# A minibinder on the surface of a DUF192 protein

The binder covers a largely hydrophobic surface of the DUF192 domain-containing protein from Candidatus Hadarchaeia. The target's strands contribute Ser60, Val61, His62, Leu93 and Arg95, its loops expose Leu39, Phe64, Phe65 and Trp91, and a helical stretch adds Phe30, Arg33 and Phe34.

Target sequence: MGPRFPGKWKLIDSTTGTVIARRVGLADGFGSRFRGLMLRKRFPRGEALFFDFKKPGRNSVHMFFVRFPIDLLYLDSSFRVVEVRSYLRPWQLHRSRVVSRYLVELPAGTVSRLGVGLGHKIRLEKRF

Starting design: MTDRERFIREARAKLDRNNSDPEFLREFDEMAREDREAGKGMVPTIEQLREMLEALEEAERARQ

The predicted pose of the binder on its target:
Amino acid sequence: MGPRFPGKWKLIDSTTGTVIARRVGLADGFGSRFRGLMLRKRFPRGEALFFDFKKPGRNSVHMFFVRFPIDLLYLDSSFRVVEVRSYLRPWQLHRSRVVSRYLVELPAGTVSRLGVGLGHKIRLEKRF
Amino acid sequence: MTDRERFIREARAKLDRNNSDPEFLREFDEMAREDREAGKGMVPTIEQLREMLEALEEAERARQ
């Protein structure tokens, strides 16, 4: 069972005031972190998947069994964007070049469309 | 052929191609080892990927 996207959270670019996603899945257990977006049919605009690696480090993402491209935001412990990877395609791998603590996976094109960039501060806000 | 059948065939082709690429295997195994040693649970091993694919293939055959 992959992560759920219940709409209890929204993801905000605090630097620009832009709402990045209104339906945020939290990968908060081992199974949901492992499964990620695998086997999902689509990843619609307005969704995001948020990962907490727990400890800062160089982090890796795989796209095996993922059906669509995605954008990646790697965040440090202060929720600041330290690395961006756009259009990571199915079957590809990505290993972050810098230390990060959190990862945000977004529908491909979201970063460009909303102007989310290096150094931006991200906020995960509970909607209720 | 359904979208699911096409996806599974594509996955087999990709995994087989990657398994025959020593450079990919070395990089992937290193990434998987580091991820596991850090307790993060984000990167499957090649063995886990193969097992997942075999399970998908078996389930699809059972539907035929």

The binder has 64 residues in three helices. Each step alters the parent, meaning the best design so far. All structures and effects come from comparing computed predictions, not from measurement.

## The loop between helices 2 and 3

Step 1 combines p.Gly39Glu and p.Lys40Asn. Binder Gly39 grazes target Arg33, while Lys40 rests on target Phe53 and hydrogen-bonds to Arg33 and Asn59. Predicted affinity following the pair turns out about unchanged. Asn40 keeps those partners and adds a hydrogen bond to the backbone of target Lys54, and Glu39 stays peripheral, so little seems to be gained or lost.

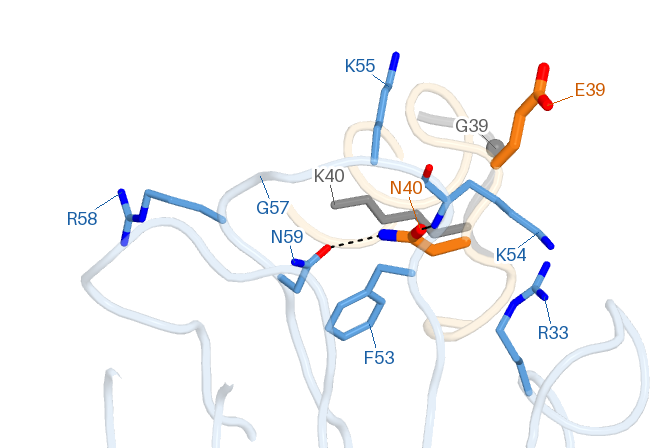
Substitutions p.Gly39Glu and p.Lys40Asn, with old side chains gray, new ones orange, and target residues including Arg33, Phe53 and Asn59 blue. Dashes in these pictures mark polar contacts in a single prediction; the description keeps to bonds found in a majority of the models.

Step 2, p.Pro44Asp, replaces a proline lying against target Phe34 and His62. Our model suggests that this hinders recognition of the target. The variant cannot be placed reliably, but a charge probably suits these rings poorly, and the loop may miss proline's rigidity.

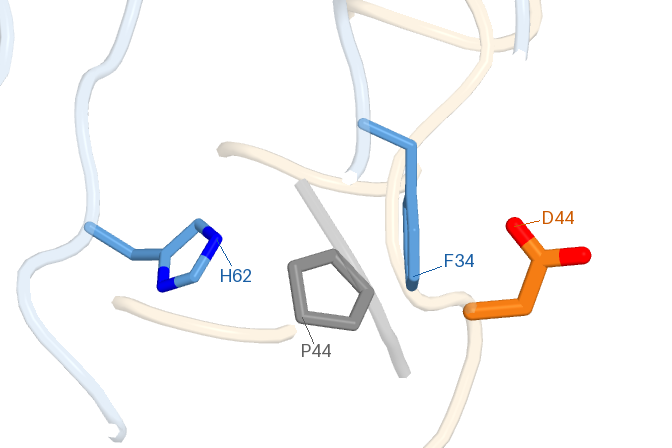
Substitution p.Pro44Asp, laid onto the parent's pose beside target Phe34 and His62.

## The helices and loop against the aromatic patches

Step 3, p.Lys14Val, alters a helix 1 residue that leans on target Trp91. The computed verdict is essentially unchanged binding. Valine also touches the ring, and binder Glu10 gains a hydrogen bond to it. A short hydrocarbon can apparently stand in for lysine's stalk.

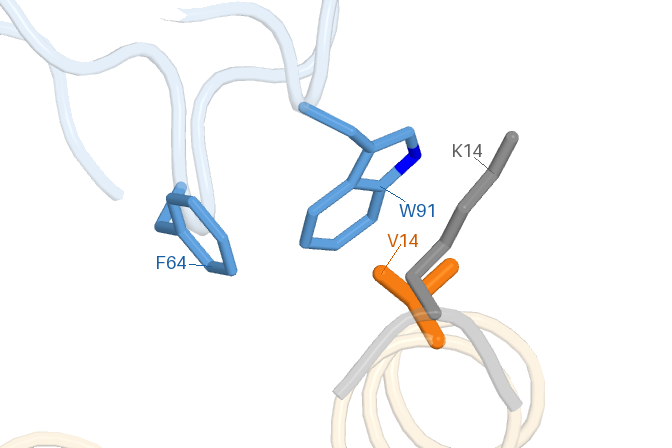
Substitution p.Lys14Val near target Phe64 and Trp91.

Step 4 pairs p.Phe24Leu with p.Met42Glu. Binder Phe24, in helix 2, covers target Phe64 and Leu93, and loop residue Met42 meets target Arg33, Phe51 and Phe53. Predicted affinity turns out far lower, with no dependable pose. Losing an aromatic ring or putting a charge among phenylalanines could each be responsible.

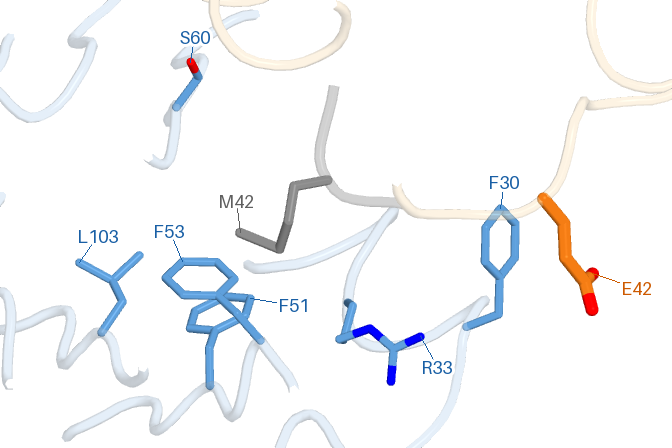
Substitution p.Met42Glu, laid onto the parent's pose among target Phe30, Arg33, Phe51 and Phe53.

Step 5, p.Glu30Gln, neutralizes a helix 2 residue with no lasting target contact. Our model suggests that recognition is hardly affected. Glutamine finds no steady partner either, which probably explains the tolerance.

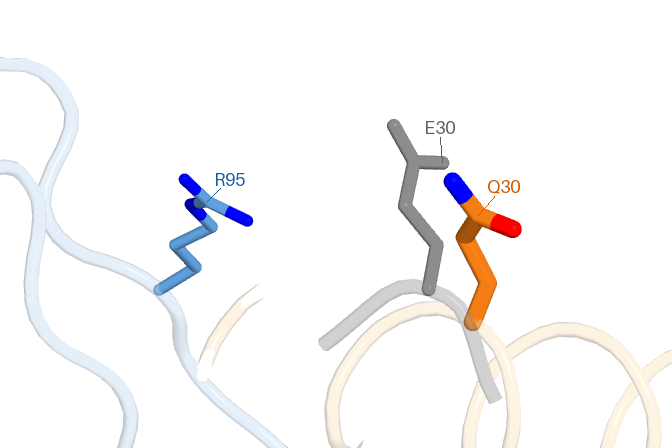
Substitution p.Glu30Gln with target Arg95.

Step 6, p.Leu49Ala, shortens a helix 3 side chain resting on target Phe64 and Phe65. The predicted verdict is much the same binding. Alanine only brushes the rings, while binder Met42 gains a backbone hydrogen bond to target His62. Leucine's bulk appears dispensable.

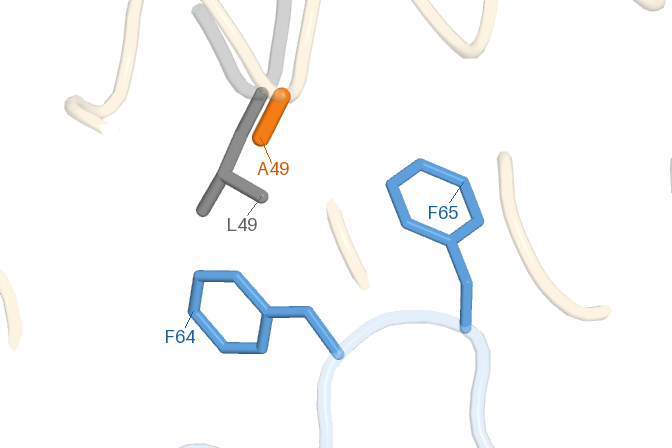
Substitution p.Leu49Ala beside target Phe64 and Phe65.

Step 7 joins p.Phe24Thr and p.Met52Phe. Binder Phe24 contacts target Phe64 and Leu93, and Met52, in helix 3, fits against target Phe34, Met38 and Phe65. Computed affinity turns out far lower, and the binder's placement is uncertain. Threonine may cover too little surface, or a rigid ring may not fit where flexible methionine does.

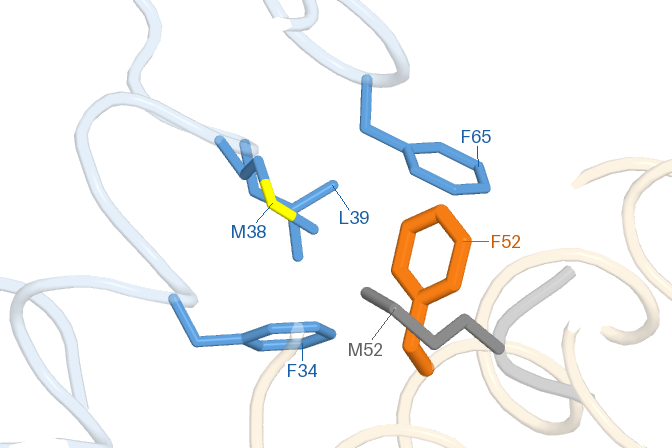
Substitution p.Met52Phe, laid onto the parent's pose among target Phe34, Met38, Leu39 and Phe65.

Step 8 makes p.Lys40Asn alone, replacing the loop lysine that contacts target Arg33, Phe53 and Asn59. Our model suggests little effect on recognition. Asparagine retains only the hydrogen bond to target Asn59, so the other contacts seem to matter little. The starting design is still the parent.

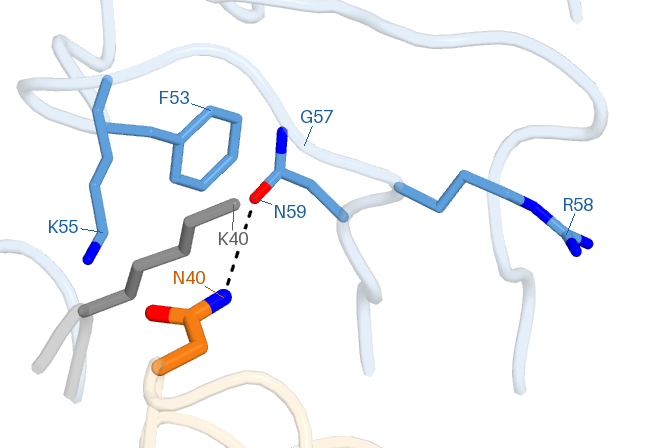
Substitution p.Lys40Asn near target Phe53, Arg58 and Asn59.

## The target's strands

Step 9, p.Val43Ile, enlarges a loop residue that scarcely reaches target Ser60 and His62. The predicted verdict is greatly improved binding, and this variant becomes the parent. Isoleucine settles against target Ser60, Val61 and His62, while binder Gln48 takes over from Met52 in touching target Phe34. The added carbon probably fills a gap over the strand.

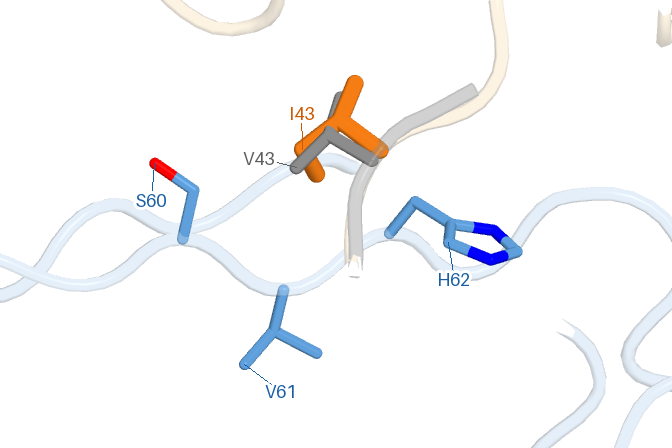
Substitution p.Val43Ile beside target Ser60, Val61 and His62.

Step 10, p.Phe28Leu, replaces a helix 2 ring lying on target Phe64 and Leu93. Our model suggests that this enhances recognition, and it is carried forward. Leucine keeps both partners. Binder Asp3 gains a salt bridge to target Arg67, and Met42 reaches target Phe30 and Phe34, although binder Ala11, Phe24 and Lys40 give up contacts. The smaller side chain may let the whole binder sit more comfortably.

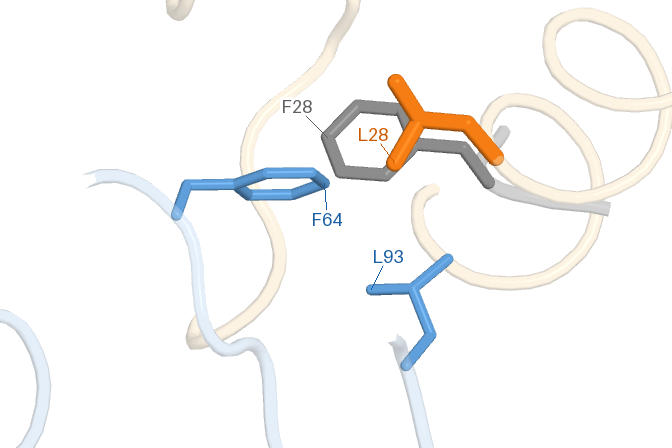
Substitution p.Phe28Leu beside target Phe64 and Leu93.

Step 11, p.Ile43Leu, moves the branch of the side chain covering target Ser60, Val61 and His62. Predicted affinity turns out lower, so Ile43 stays. Leucine misses target Val61, though binder Ala11 and Leu49 regain contacts elsewhere. Since the two residues are isomers, shape seems to matter here as well as size.

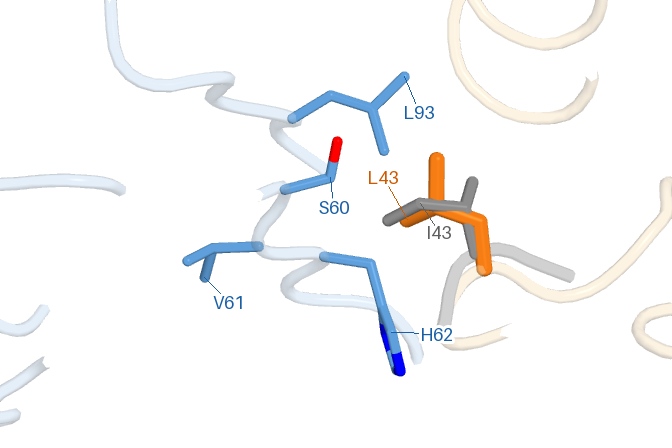
Substitution p.Ile43Leu with target Ser60, Val61, His62 and Leu93.

## Around target Phe64, Phe65 and Trp91

Step 12 combines p.Phe7Tyr and p.Leu49Lys. Binder Phe7, in helix 1, lies against target Leu39, Phe65 and Arg67, and Leu49 touches target Phe64. The computed verdict is sharply reduced binding. Both new residues keep these partners, and tyrosine hydrogen-bonds to the backbone of target Phe65. Among other shifts, binder Met42 leaves target Phe30 and Phe34, and binder Leu15 leaves target Trp91. Burying a hydroxyl or a charge may be costly, but the two effects cannot be separated.

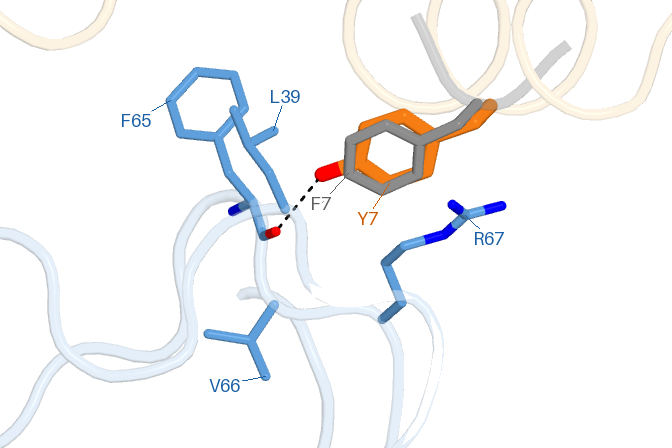
Substitution p.Phe7Tyr among target Leu39, Phe65, Val66 and Arg67.

Step 13, p.Ala11Ser, adds a hydroxyl to a helix 1 residue touching target Phe65. Our model suggests that recognition stays about the same, and the parent is retained. Serine keeps the contact, and binder Leu49 reaches target Phe65 and Trp91. Serine is probably small enough to fit in alanine's place.

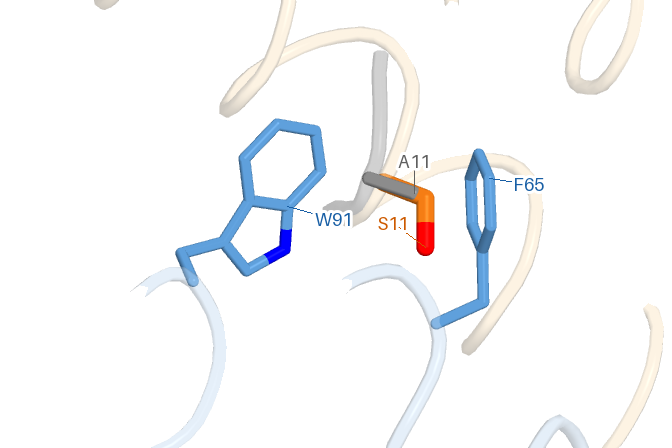
Substitution p.Ala11Ser near target Phe65 and Trp91.

Step 14 pairs p.Lys14Ser with p.Leu49Ala, shortening side chains that touch target Trp91 and Phe64, respectively. The predicted verdict is improved binding, and both enter the parent. Those contacts persist, binder Asn18 hydrogen-bonds to the backbone of target Trp91, and binder Ala11 and Phe24 regain target Trp91 and Leu93. Binder Pro44 loses target Phe34. Smaller residues may allow a closer approach, but neither earns sole credit: p.Leu49Ala was neutral in an earlier parent, and p.Lys14Ser is untested alone.

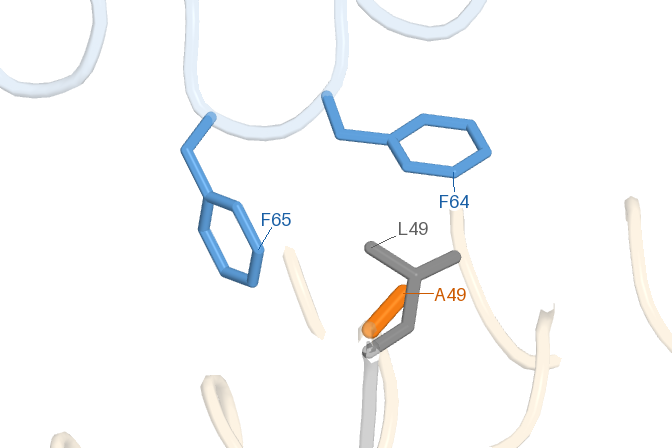
Substitution p.Leu49Ala with target Phe64 and Phe65.

Step 15 introduces p.Phe24Val and p.Pro44Thr. Binder Phe24 rests on target Phe64 and Leu93, and Pro44 now meets target His62 and Phe64. Modelled affinity turns out far lower, and no trustworthy pose emerges. Lost aromatic surface, a looser loop or both could account for this.

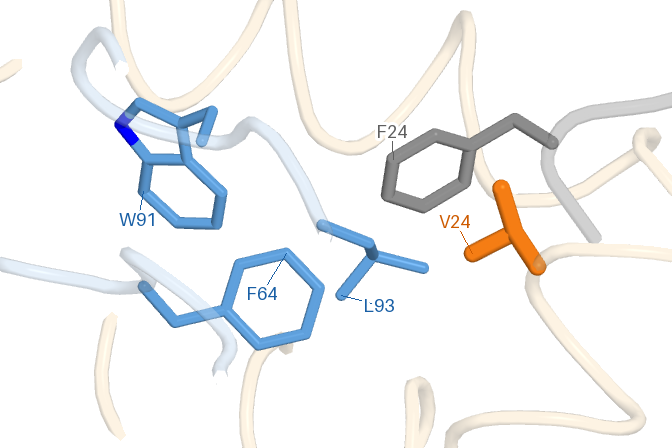
Substitution p.Phe24Val, laid onto the parent's pose near target Phe64, Trp91 and Leu93.

Step 16, p.Phe24Tyr, adds a hydroxyl to that same ring over target Phe64 and Leu93. Our model suggests no appreciable effect on recognition, so Phe24 stays. Tyrosine keeps target Leu93, loses Phe64 and hydrogen-bonds to the backbone of Trp91, while binder Asn18 loses its bond there. The position may favor a ring, although its nonaromatic replacements all come with a second substitution.

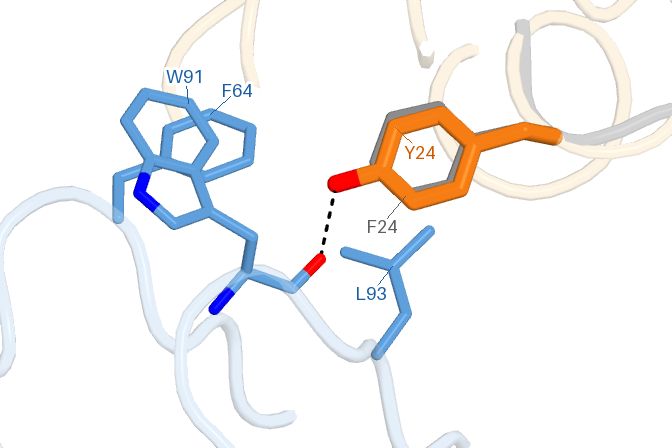
Substitution p.Phe24Tyr near target Phe64, Trp91 and Leu93.

## The whole interface

The best design comes from step 14 and carries p.Lys14Ser, p.Phe28Leu, p.Val43Ile and p.Leu49Ala. It is predicted to bind far better than the start, with a confidently modelled interface.

Final design: MTDRERFIREARASLDRNNSDPEFLRELDEMAREDREAGKGMIPTIEQAREMLEALEEAERARQ

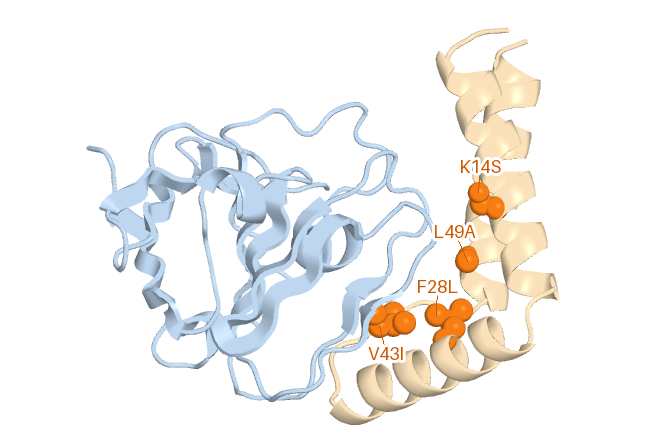
The final complex, with the target pale blue, the binder pale orange and side chains that differ from the start as orange spheres.

The predictions favor a well-fitted hydrophobic face. Binder Phe7, Met52, Leu53 and Leu56 gather around target Phe65, binder Phe24 and Leu28 cover target Phe64 and Leu93, and the binder loop lays Met42, Ile43 and Pro44 across the target's helix and strand. Acidic binder residues pair with target Arg67 and Arg95.

The clearest preferences in the binder are isoleucine over valine or leucine at 43, leucine over phenylalanine at 28, and proline over aspartate at 44. Small residues at 14 and 49 are favored together, while 30, 39 and 40 tolerate the polar replacements tried. Less certainly, because the evidence comes from paired substitutions, the predictions favor keeping an aromatic ring at 24 and avoiding charge at 42 and 49, a hydroxyl at 7 and a rigid ring at 52.